Designing a minibinder against an LprI family lysozyme inhibitor

How do you bind a surface that mixes charge with grease? The target, a lysozyme inhibitor LprI family protein from Novosphingobium, presents a mostly helical site where arginines and polar amides lie among leucines and aromatic rings. Covering nonpolar groups is generally favorable, but covering polar ones strips away water that a binder must replace with partners of its own.

Target sequence: MGPQTGNVHWGLERSECRRLSELDALLNRTYQSKMRSLSPKDRLSLRDSQRAWLAGLNESCGLGNDAKILDEATSDCFADEVRKRIAQLQQY

Starting minibinder, 64 residues: MVYVVELMVSQEPLAAFESEEEAERFLRFLWEQGVLPMMEWMDPDEIPDDPEELRRIAREFLRQ

A model of the two together, with the target as the first chain:
Amino acid sequence: MGPQTGNVHWGLERSECRRLSELDALLNRTYQSKMRSLSPKDRLSLRDSQRAWLAGLNESCGLGNDAKILDEATSDCFADEVRKRIAQLQQY
Amino acid sequence: MVYVVELMVSQEPLAAFESEEEAERFLRFLWEQGVLPMMEWMDPDEIPDDPEELRRIAREFLRQ
Repeated sequence: MGPQTGNVHWGLERSECRRLSELDALLNRTYQSKMRSLSPKDRLSLRDSQRAWLAGLNESCGLGNDAKILDEATSDCFADEVRKRIAQLQQY
Repeated sequence: MVYVVELMVSQEPLAAFESEEEAERFLRFLWEQGVLPMMEWMDPDEIPDDPEELRRIAREFLRQ
């Protein structure tokens, strides 16, 4: 990511930031695709599940203040958890 | 249905878009600012907080 100009410093190389953003985009697309395939009742259930998963992600990976990813360990945790969630959503 | 972009950790709603493509542009903007976002898909009647304000924020972003 970029320099400190009022934006949060990621503490990561630019290529690593790009990798994470691409995983996040895939997560969002997977989630949206599943939501569209579900009945209205099941969409509410999936939304609740996604929100619980996000809370768990913060706990598991220590995302810290406003989800700053400041080091490689946190980056790896985020990437691993997102990949797992993508697989879970595909089976949901 | 609308696409509501939220902060990932606090889940505070930031803007409501009419299309996934528009919301994805906003997500990428937030990532470049060091802000972790998420996107929800919901009925317009479900938009949280102040739906008119969230839609206004989206329109302002897209105008840039």

Each design is an edit of the baseline, the best design so far, and is compared with it. All structures and outcomes here are computed predictions, untested at the bench.

1. With Q33->Y applied, binding to the target is predicted to be enhanced. In the binder's first helix, Q33 only grazes target N7 and V8, whereas tyrosine rests against target P3. Aromatic rings pair well with proline, which may explain the gain, though binder L7, V9 and S10 also pick up contacts with target D66. This design becomes the baseline.

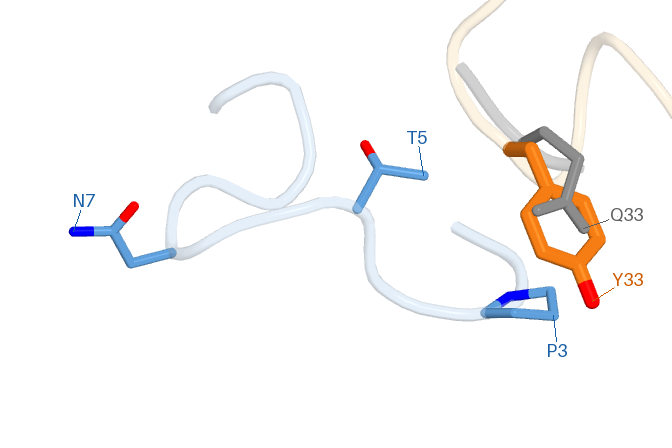
Q33->Y, with the old side chain in gray, the new one in orange, and target P3, T5 and N7 in blue. Throughout, dashed lines are the polar contacts of just the one model drawn; the text follows the consensus of the predictions, so the two can differ.

2. Binding after M39->S is expected to be much weaker. M39, on the binder's third strand, lies against target Q32 and hydrogen-bonds through its backbone to target N28 and Q32. The serine design has no reliable bound arrangement. Serine offers the same backbone groups, so the longer side chain probably helps seat the strand.

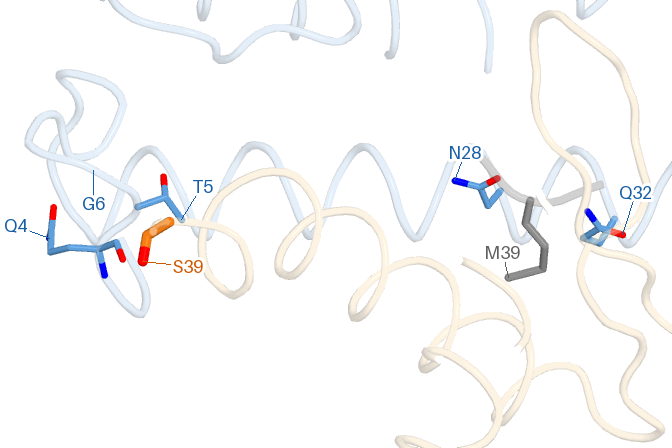
M39->S, overlaid on the baseline pose, near target N28 and Q32.

3. P37->G renders the binder less potent in the prediction. Proline and glycine alike only skim target D24 from the third strand, so direct contact explains little. Proline restricts the backbone while glycine frees it, and that freedom may make the bound shape costlier to hold.

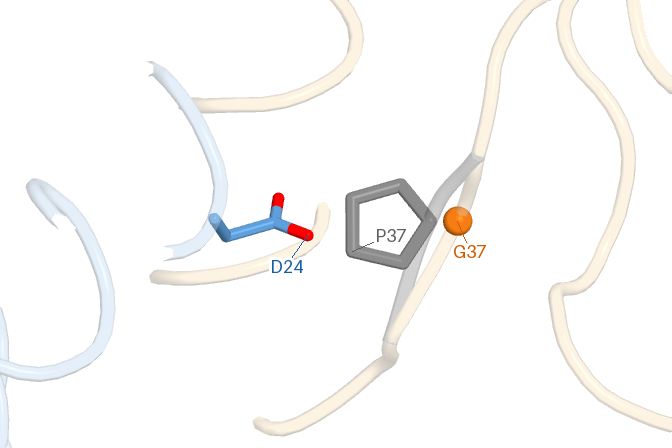
P37->G beside target D24.

4. With G34->M applied, modelled binding is sharply reduced. G34 sits in the loop after the binder's first helix, just brushing target W10 and K68, and the methionine design cannot be placed with confidence. There may be no room for a side chain, or the turn may need backbone angles that favor glycine.

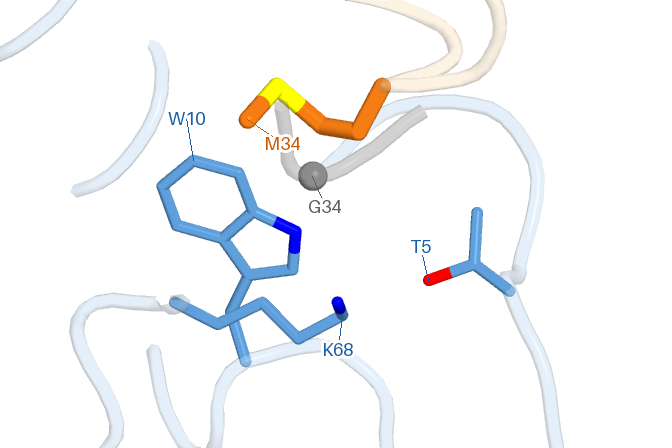
G34->M, superimposed on the baseline pose, with target T5, W10 and K68.

5. Binding after M42->S is predicted to be weaker. M42, on the third strand, has only a glancing contact with target R47, and serine has no lasting one. Binder W41 also loses its packing against target R36 and its backbone hydrogen bond to target R47, suggesting that methionine helps position its neighbor.

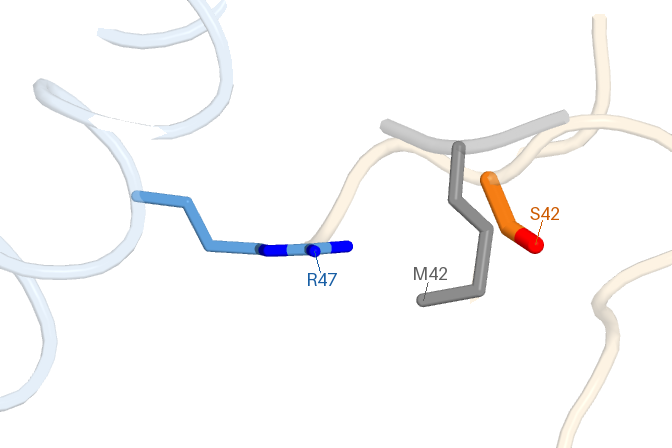
M42->S next to target R47.

6. E40->I is expected to render the binder far less potent. From the third strand, E40 hydrogen-bonds to target Y31 and forms salt bridges with target R47 and R51. Isoleucine still leans on those arginines, but it can neither balance their charge nor accept a hydrogen bond. Filling the space is apparently not enough.

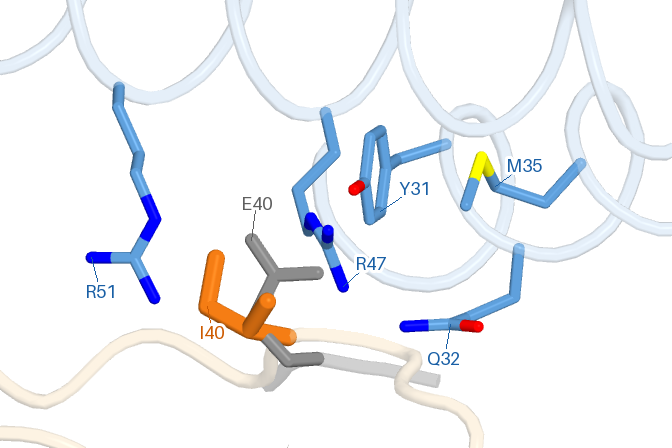
E40->I among target Y31, R47 and R51.

7. With E6->D applied, computed binding is greatly reduced. E6, on the binder's first strand, makes a salt bridge with target R51, while aspartate holds no consistent contact. The charge is the same but the side chain is one carbon shorter, so reach is the likely problem. A new salt bridge from binder D43 to target R47 does not compensate.

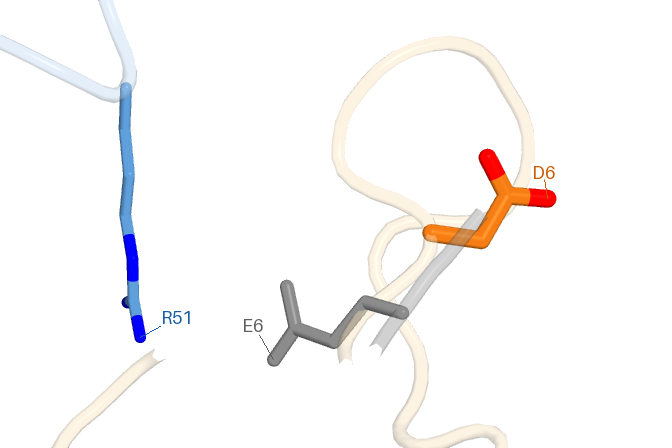
E6->D and target R51.

8. Binding after E40->A is modelled as much weaker. Alanine removes the carboxylate that engages target Y31, R47 and R51, and no dependable complex emerges. Since small and bulky nonpolar replacements both fare badly, glutamate's polar chemistry seems to be what this position needs.

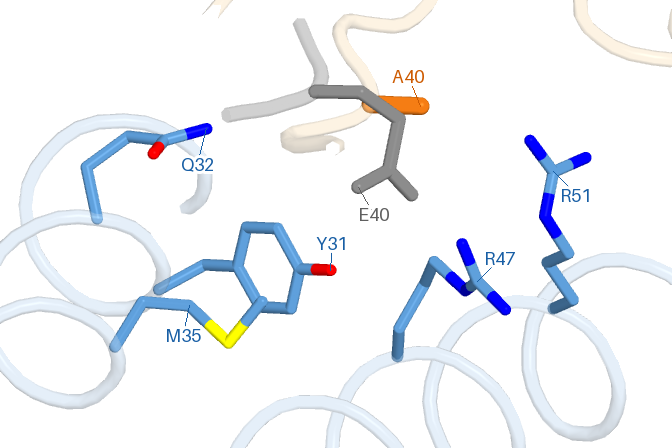
E40->A with target Y31, R47 and R51.

9. E46->Q leaves the binder with lower predicted potency. E46 reaches from a binder loop to form a salt bridge with target R47, which glutamine scarcely meets. The side chains are nearly the same size, so the missing negative charge is the probable cause.

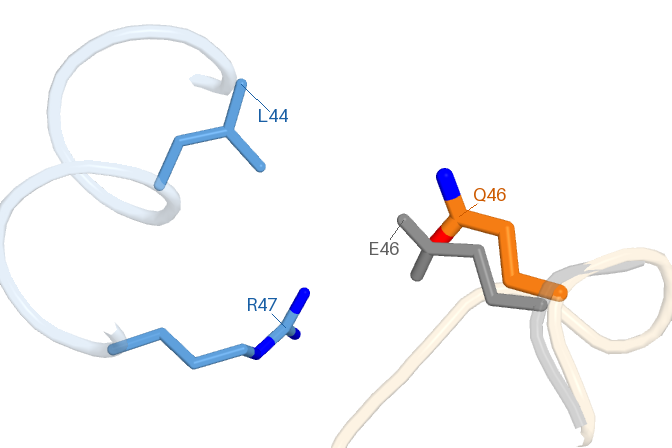
E46->Q near target L44 and R47.

10. With Q11->D applied, binding is expected to be reduced. Binder loop residue Q11 lies along target R51 and hydrogen-bonds to it, but aspartate makes only marginal contact. An acid beside an arginine looks attractive, yet this one appears too short to replace what the neutral glutamine provides.

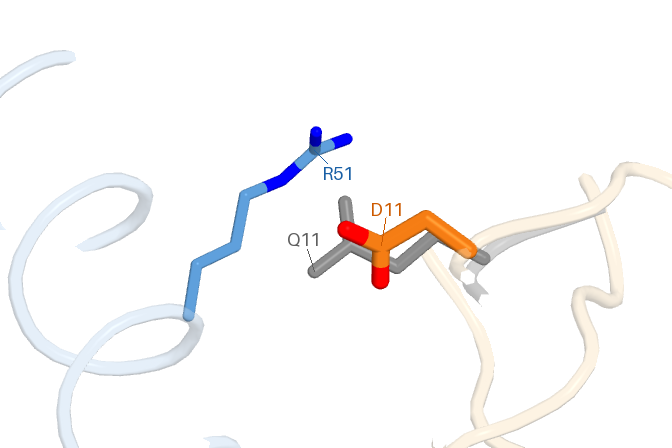
Q11->D beside target R51.

11. Binding after E32->W is computed to be weaker. E32, in the binder's first helix, lightly touches target M1, G2 and P3, while tryptophan settles against target M1, P3 and N7. Meanwhile, binder L7, V9 and S10 lose contacts with target D66. Extra packing on a possibly mobile chain end may not repay that loss.

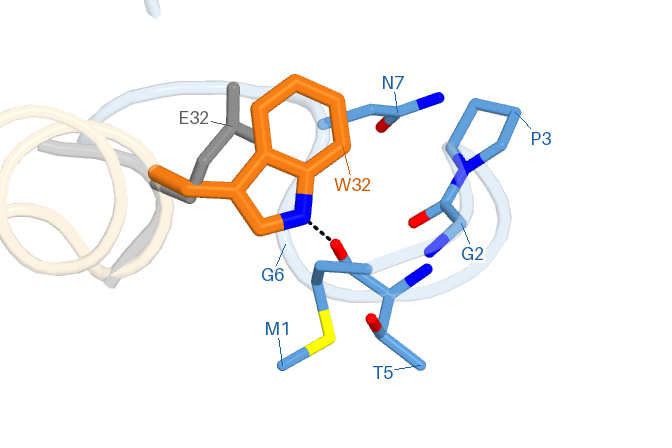
E32->W with target M1, G2, P3 and N7.

12. Y3->F renders the binder less potent, as modelled. Y3, on the first strand, rests on target Q32 and hydrogen-bonds to target R36. Phenylalanine sits against the same residues but lacks the hydroxyl, so the lost hydrogen bond plausibly accounts for the decline.

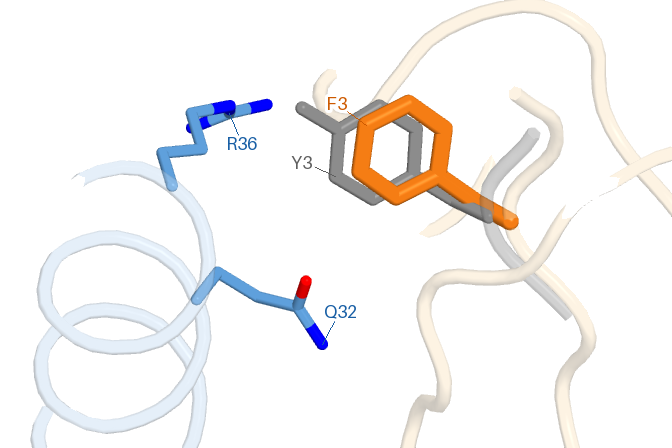
Y3->F alongside target Q32 and R36.

13. With E32->K applied, predicted binding is reduced. Like glutamate, lysine only skirts the start of the target chain, here at G2, P3 and H9. The binder again loses contacts with target D66, as it does with tryptophan. Glutamate may help indirectly, but the local contacts do not show how.

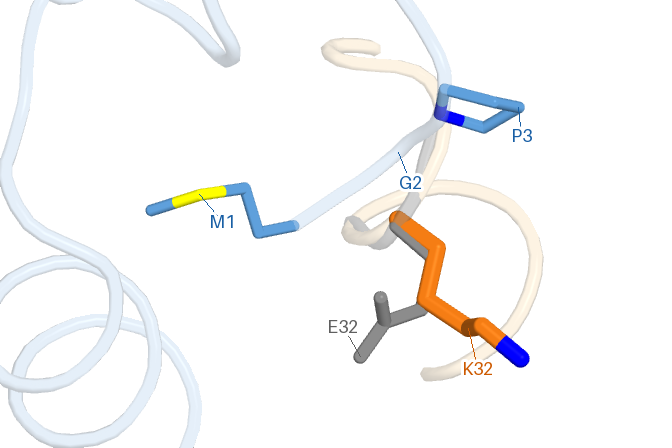
E32->K near target M1, G2 and P3.

14. Binding after E24->V is expected to be far weaker. In the baseline, E24 on the binder's first helix forms a salt bridge with target R29, whereas valine finds no stable partner. Losing that charge pair probably matters, and valine's branched side chain also tends to suit helices less well.

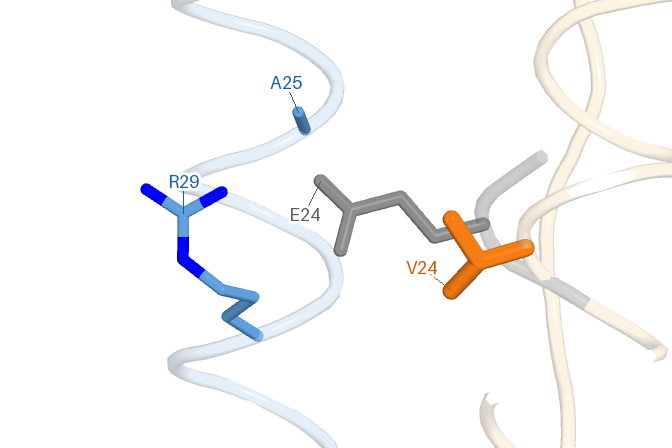
E24->V with target A25 and R29.

15. M38->F is predicted to render the binder more potent. On the third strand, M38 contacts target L54. Phenylalanine keeps that contact and extends it to target Y31 and Q50, so the broad, rigid ring seems to fill this patch more completely. This design, which also carries Y33, becomes the baseline.

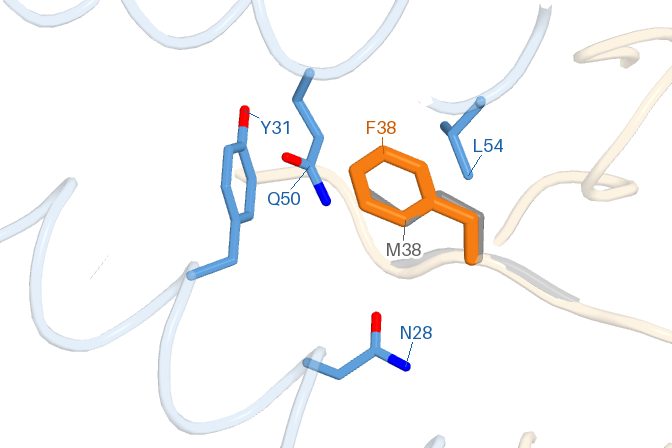
M38->F among target Y31, Q50 and L54.

16. With Y3->D applied, modelled binding is severely reduced. Aspartate removes the ring that meets target Q32 along with the hydroxyl that bonds to target R36, and the binder's placement becomes uncertain. Given the milder loss with phenylalanine, the ring probably matters in its own right, and a negative charge is no substitute.

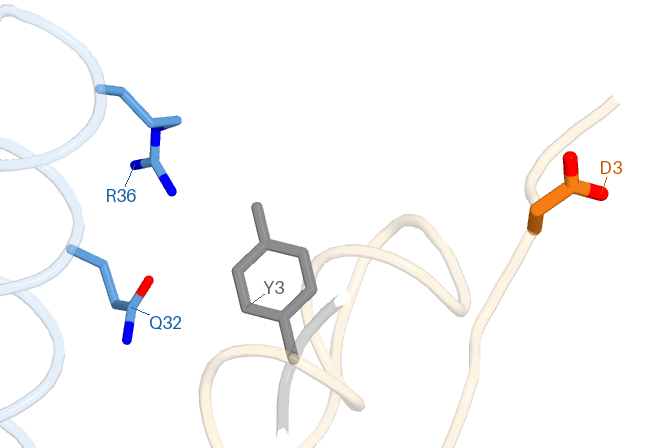
Y3->D, overlaid on the baseline pose, with target Q32 and R36.

The best design overall is Q33->Y/M38->F. Its predicted binding is far better than that of the starting design, and its interface is modelled with confidence.

Final sequence: MVYVVELMVSQEPLAAFESEEEAERFLRFLWEYGVLPFMEWMDPDEIPDDPEELRRIAREFLRQ

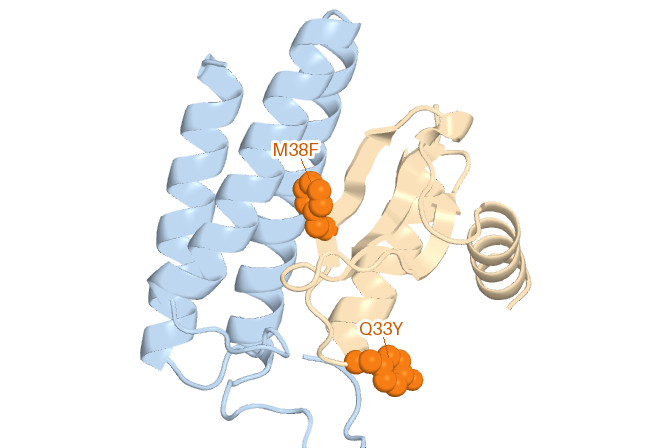
The final complex, with the target in pale blue, the binder in pale orange, and the side chains from Q33->Y/M38->F as orange spheres.

So what does this target want? The predictions favor an interface built around the binder's third strand: an aromatic ring at position 38 against target Y31, Q50 and L54, methionine at 39 against target Q32, and glutamate at 40 facing target Y31 and R47. They also favor tyrosine at binder position 33, on target P3. Binder M8, W31, L36 and W41 supply further packing, though no edit tests them.

Around the target's arginines, the predictions favor polar side chains with enough reach. Binder E6 and Q11 serve target R51, binder E46 pairs with target R47, and binder Y3 offers a ring to target Q32 and a hydroxyl to target R36. Glutamate is also preferred at binder position 24, although its salt bridge to target R29 is not among the final model's main contacts.

The predictions argue against shortening these side chains, neutralizing the acids, or adding aspartate simply because an arginine is near. They also favor keeping binder E32, G34, P37 and M42: these residues hardly touch the target, yet every replacement tried there lowers predicted binding.